Substitutions in a minibinder against histone H2A from Nephilidae

Target, histone H2A: MVKHQKSSNKKSSGSKGRDMLINVQAIHDVLTQTTEVQVQPIASVYLTAILQFITAEVIETALNSKLGQKQESTTLNTDDINKAIQADPDLMRLFNIT

Starting binder: MSEFMQRVYLNMARNYLEDPELQKAMRRRFRKRLGVGDDADPDLIERIDDILTSNMTILYIVLSKKLS

All structures and binding effects described here are predicted by computation, and none has been measured experimentally.

Step 1. Substituting Q6G and N11E in helix 1 of the starting binder is predicted to impair binding severely. Binder Asn11 hydrogen-bonds to the backbone of target Phe95 and Asn96, whereas glutamate only grazes target Leu94. Gly6 gives up a faint contact with target Val30. Both the lost hydrogen bonds and glycine's low helix propensity may contribute.

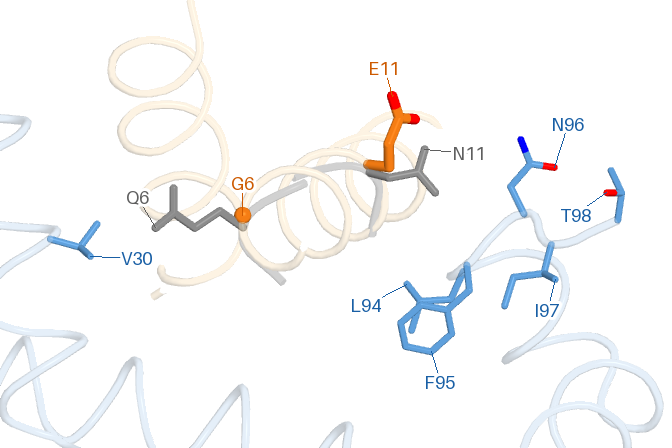
Q6G and N11E near target Val30 and Leu94 to Thr98, with old side chains gray, new ones orange and target residues blue. These views use one predicted model apiece and draw its polar contacts as dashes; the description keeps to bonds found in a majority of the models.

Step 2. I58L with V62A, in helix 3, is predicted to be neutral, so the starting design remains the incumbent. Leu58 rests against target Leu31, which isoleucine hardly reaches. Ala62 loses valine's packing with target Leu31 and Thr34 but forms a backbone hydrogen bond to Thr34. The gains and losses may cancel.

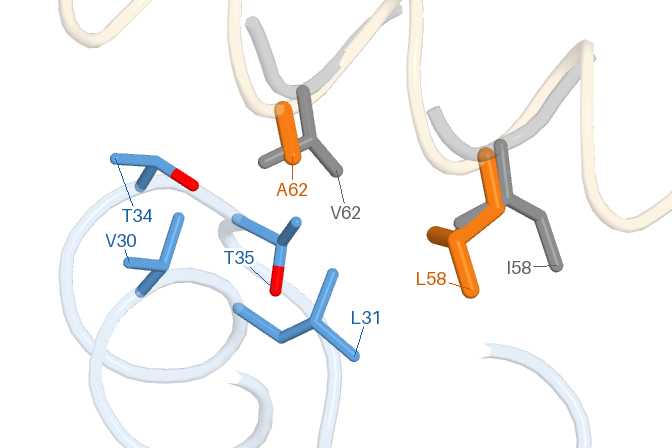
I58L and V62A beside target Val30, Leu31, Thr34 and Thr35.

Step 3. With L22F and I51S, the design ranks far worse. In helix 2, binder Leu22 fits against target Asp90, Arg93 and Leu94, while Ile51 in helix 3 skims target Ile50. The variant cannot be placed reliably on the target, so crowding by the larger phenylalanine is only a conjecture.

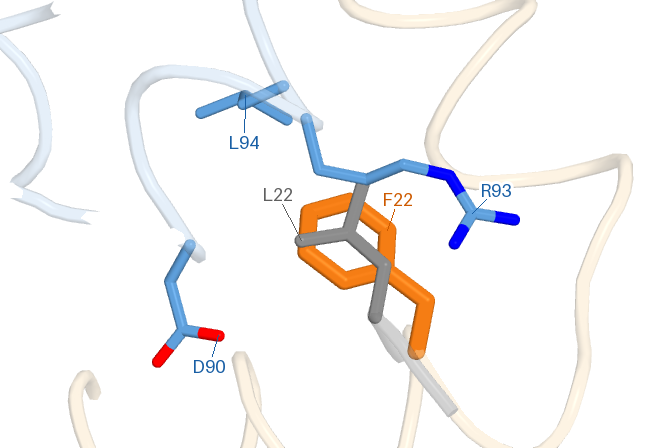
L22F with target Asp90, Arg93 and Leu94.

Step 4. The helix 2 pair R29F and F30W is predicted to be strongly deleterious. Binder Arg29 forms salt bridges with target Glu57, Asp88 and Asp90, and binder Phe30 lies against target Ile50 and Phe53. No dependable bound structure emerges. Phenylalanine cannot pair with the acidic cluster, and tryptophan may be too bulky.

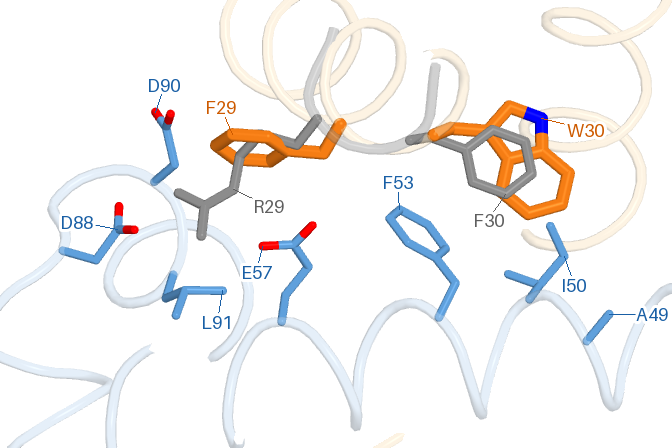
R29F and F30W amid target Ile50, Phe53, Glu57, Asp88 and Asp90.

Step 5. Y9H and N11Y, in helix 1, lower the predicted affinity. His9 retains tyrosine's contact with target Leu51. Tyr11 leans on target Ile97 but lacks asparagine's hydrogen bonds to the target backbone, suggesting, as in step 1, that those bonds are worth keeping.

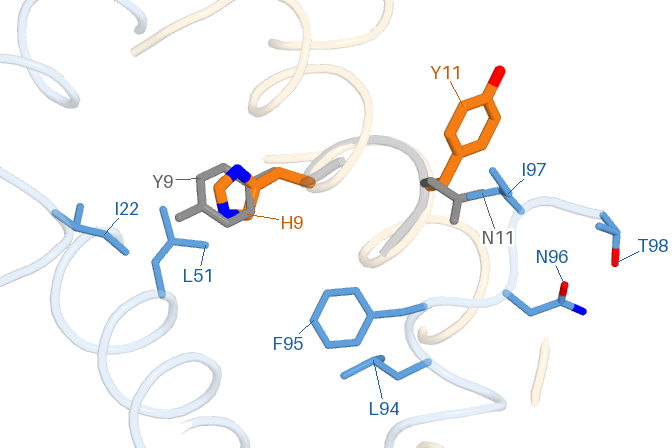
Y9H and N11Y near target Leu51, Phe95, Asn96 and Ile97.

Step 6. A variant carrying N55V and K65N in helix 3 is predicted to bind worse. Val55 meets target Tyr46, Leu47 and Ile50, as asparagine does, and binder position 65 stays marginal. Elsewhere, packing is lost between binder Met56 and target Ile54, and between binder Lys66 and target Val30. The β-branched valine may disturb how the helix sits.

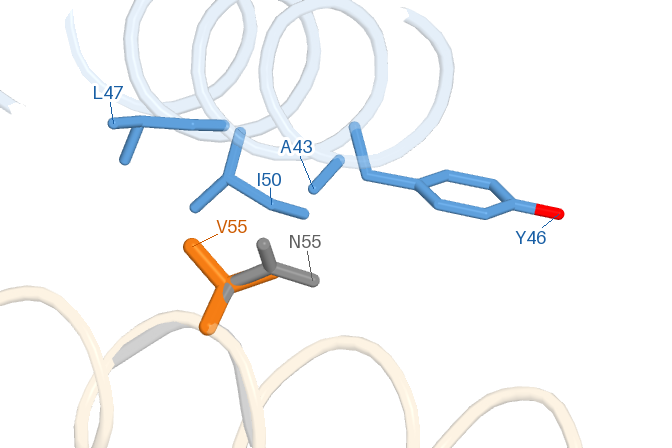
N55V facing target Ala43, Tyr46, Leu47 and Ile50.

Step 7. Combining M1Y with I51D is predicted to impair binding greatly. The binder's N-terminal methionine contacts target Ile27, whereas tyrosine finds no stable partner. Asp51 gains packing and a hydrogen bond with target Tyr46, but a charge beside this hydrophobic surface may be costly to desolvate. Either substitution could be responsible.

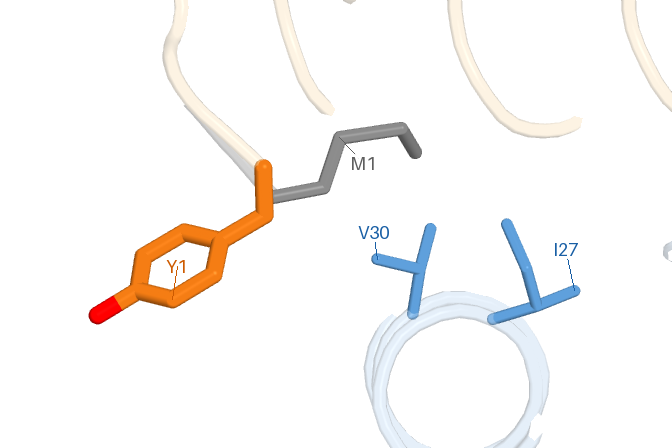
M1Y alongside target Ile27 and Val30.

Step 8. N55S with I58L is predicted to improve binding, and this design becomes the incumbent. Ser55 keeps contact with target Leu47 and Ile50 but leaves Tyr46, while binder Ile51 settles against target Tyr46 and Ile50. Leu58 again engages target Leu31, though binder Leu52, Met56 and Lys66 lose some packing. The small serine may let helix 3 sit more snugly, but neither substitution is tested alone.

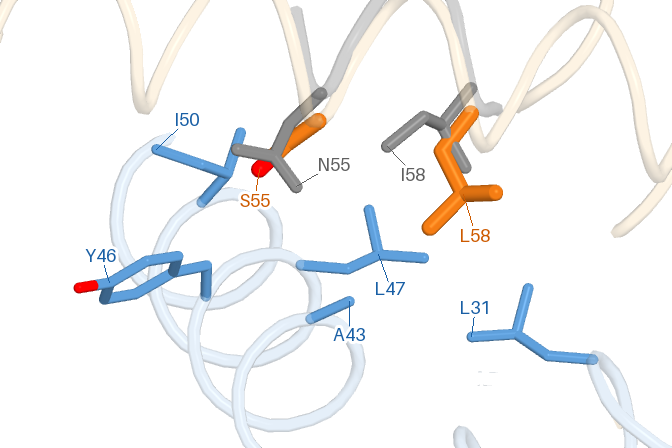
N55S and I58L with target Leu31, Tyr46, Leu47 and Ile50.

Step 9. Adding N11R and M56F gives a design that ranks worse than the new incumbent. Arg11 merely brushes target Leu94 to Ile97, without asparagine's backbone hydrogen bonds. In helix 3, Phe56 makes fuller contact with target Ile50 and Ile54 than methionine does, but binder Ile51 loses target Ile50. The added packing apparently cannot offset these losses.

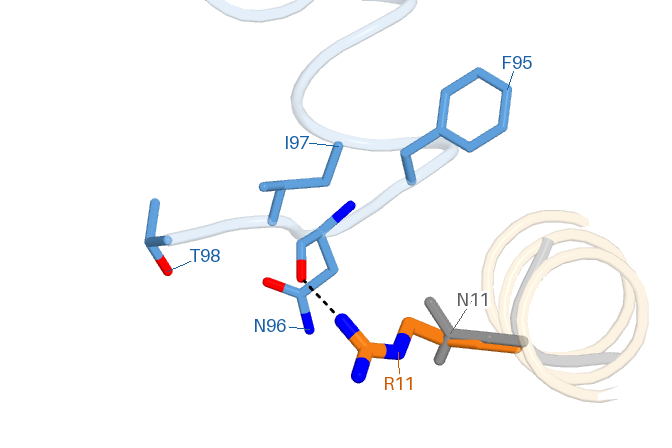
N11R beside target Phe95 to Thr98.

Step 10. N15Q and M56L leave the predicted affinity essentially unchanged and are not retained. In helix 1, Asn15 hydrogen-bonds to the backbone of target Arg93, Leu94 and Asn96; glutamine simply rests against the latter two. Leu56 gains packing with target Ile50 as binder Ile51 loses it. The contacts do not explain why losing the bonds is tolerated.

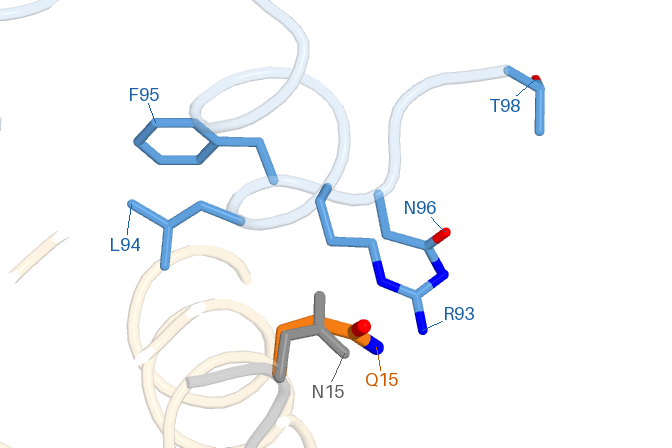
N15Q near target Arg93 to Asn96.

Step 11. S55I and V62Q together are predicted to be highly deleterious. Ile55 reaches target Tyr46, and Gln62 exchanges contact with target Thr34 for a hydrogen bond to Thr35. However, binder Ile51 loses target Ile50, and binder Asn15 loses its bond to target Asn96. As in step 6, a β-branched residue may fit poorly at position 55, although Gln62 could share the blame.

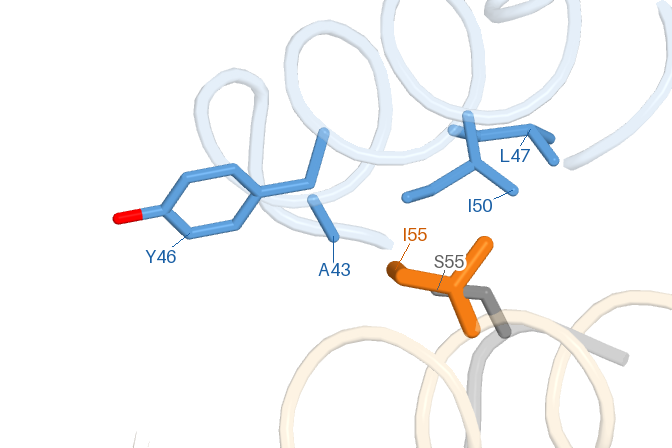
S55I opposite target Ala43, Tyr46, Leu47 and Ile50.

Step 12. With M26N and I51F, predicted affinity is much lower. Met26 in binder helix 2 spans target Phe53 and Leu94, and binder Ile51 lies against target Tyr46 and Ile50. The variant's placement is uncertain. Short, polar asparagine probably cannot replace the hydrophobic bridge, and phenylalanine may crowd its neighbors.

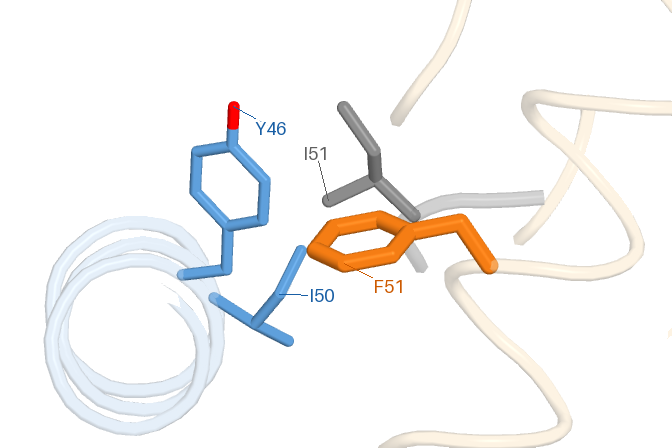
I51F next to target Tyr46 and Ile50.

Step 13. R29K with L52M ranks level with the incumbent, which is kept. Lys29 preserves the salt bridges to target Asp88 and Asp90, though not to Glu57. Met52, in helix 3, adds target Phe53 to leucine's contact with Ile50. Positive charge at binder position 29 may matter more than arginine's particular shape.

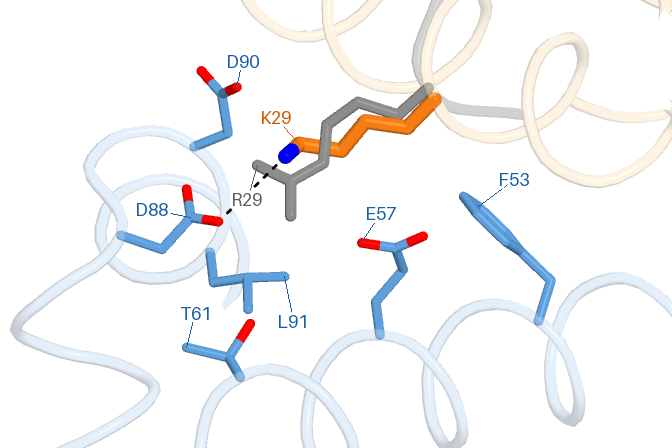
R29K among target Phe53, Glu57, Asp88 and Asp90.

Step 14. The substitutions M12V and V62L are predicted to be neutral and are not carried forward. In helix 1, the shorter Val12 keeps target Leu94 and Phe95 but loses Ile54, which binder Tyr9 now reaches. Leu62 keeps target Leu31 and trades Thr34 and Thr35 for Val37 and Val39. With further gains and losses nearby, hydrophobic packing seems to redistribute at little cost.

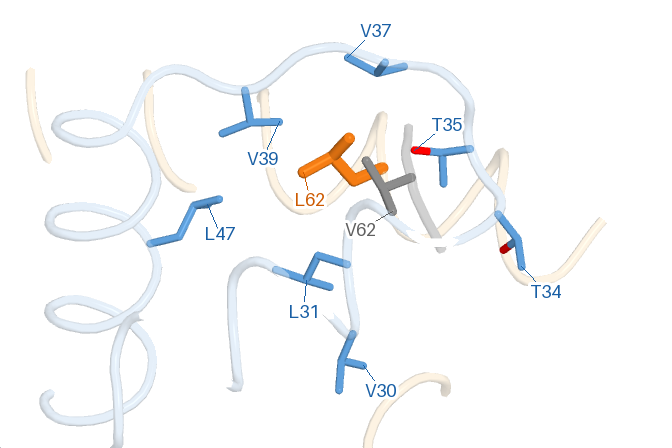
V62L with target Leu31, Thr34, Thr35, Val37 and Val39.

Step 15. Given R29H and L52I, the design is predicted to bind far worse. His29 hydrogen-bonds to target Asp90 but makes none of arginine's salt bridges. Ile52 still meets target Ile50, while binder Met26, Ile51 and Ser55 lose packing. The contrast with lysine in step 13 suggests that short, mostly uncharged histidine serves the acidic cluster poorly.

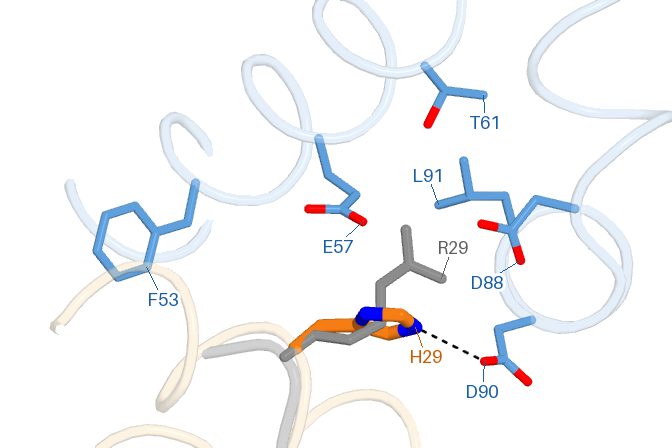
R29H near target Phe53, Glu57, Asp88 and Asp90.

Step 16. N15R plus M26A ranks much worse. The pair removes both the asparagine that bonds to the target backbone and the methionine that spans target Phe53 and Leu94. No trustworthy complex is obtained, but arginine may be too long for the first site and alanine too small for the second.

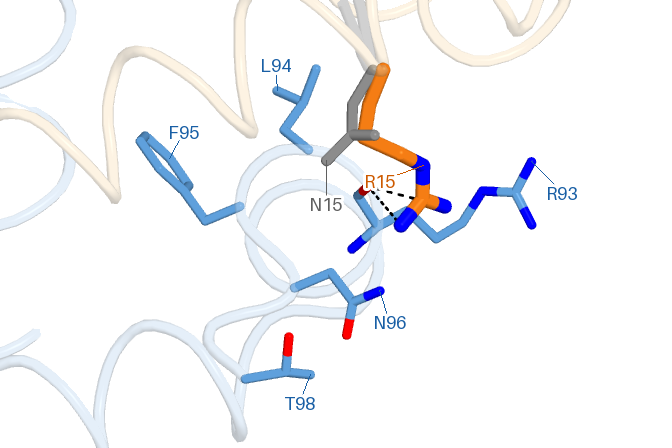
N15R alongside target Arg93 to Asn96.

Step 17. Y16D and F30I are predicted to impair binding sharply. Position 16, in helix 1, only grazes target Leu94 with either residue. Ile30 keeps target Phe53 but shifts from Ile50 to Ile54, and binder Met26 and Arg29 lose their packing with Phe53 as binder Leu34 gains it. An aromatic ring at position 30 may organize this patch, though Asp16 could also destabilize the binder's fold.

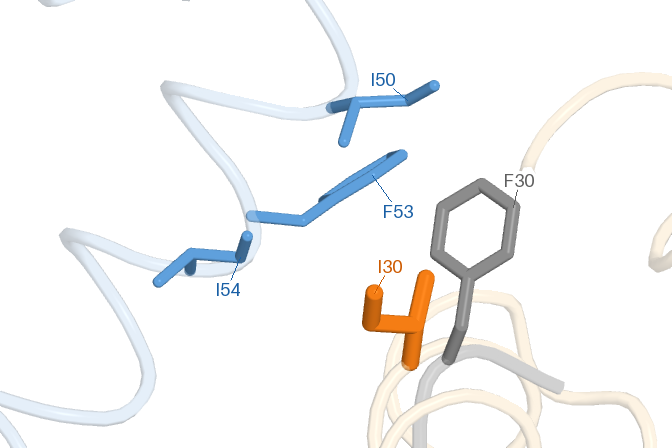
F30I facing target Ile50, Phe53 and Ile54.

Step 18. Introducing N15S and L22K makes predicted affinity far lower. Both original residues lie against target Leu94, and the variant has no reliably modelled binding mode. Serine may be too short to replace asparagine's contacts, while lysine would bring a positive charge near target Arg93.

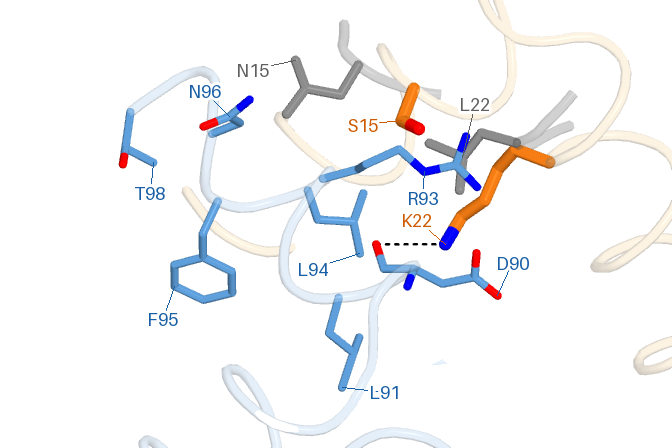
N15S and L22K with target Asp90, Arg93, Leu94 and Asn96.

Step 19. F30Y with K66L is predicted to be beneficial, and both are retained. Tyr30 preserves the aromatic packing against target Ile50 and Phe53. Near the end of helix 3, Leu66 contacts target Gln33, whereas lysine contacts Thr34. These modest differences do not reveal which substitution supplies the gain.

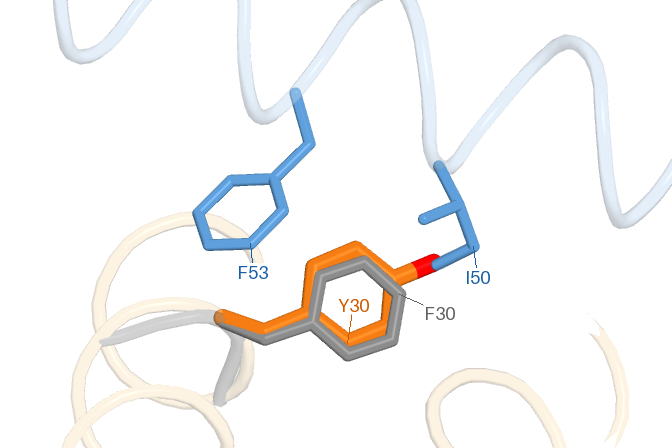
F30Y beside target Ile50 and Phe53.

The best design overall carries F30Y, N55S, I58L and K66L. It is predicted to bind better than the starting design, and its interface is modelled with confidence.

Final binder: MSEFMQRVYLNMARNYLEDPELQKAMRRRYRKRLGVGDDADPDLIERIDDILTSSMTLLYIVLSKLLS

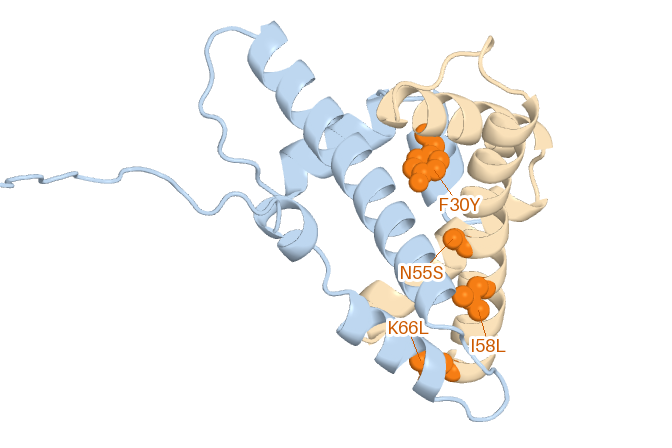
The final complex, with the target pale blue, the binder pale orange and side chains that differ from the start as orange spheres.

The predictions favor a binder that covers the target's hydrophobic surface around Ile50, Phe53 and Leu94, using leucine at binder position 22, methionine at 26 and tyrosine or phenylalanine at 30. Beside this patch, they favor arginine or lysine at binder position 29 for the acidic cluster of target Glu57, Asp88 and Asp90. Binder Arg33, never varied, adds salt bridges to target Glu57 and Glu60. Asparagines at binder positions 11 and 15 hold the target's C-terminal backbone, with glutamine apparently tolerated at 15. Along helix 3, the preferred combination is Ile51, a small Ser55, Leu58 and Leu66, while positions 52, 56 and 62 accept some other nonpolar side chains.

The predictions disfavor designs that replace binder Asn11, shorten Met26, remove the charge at 29, or place phenylalanine or lysine at 22, tryptophan or isoleucine at 30, or a β-branched residue at 55. Because every step pairs two substitutions, each of these single-position preferences remains an inference.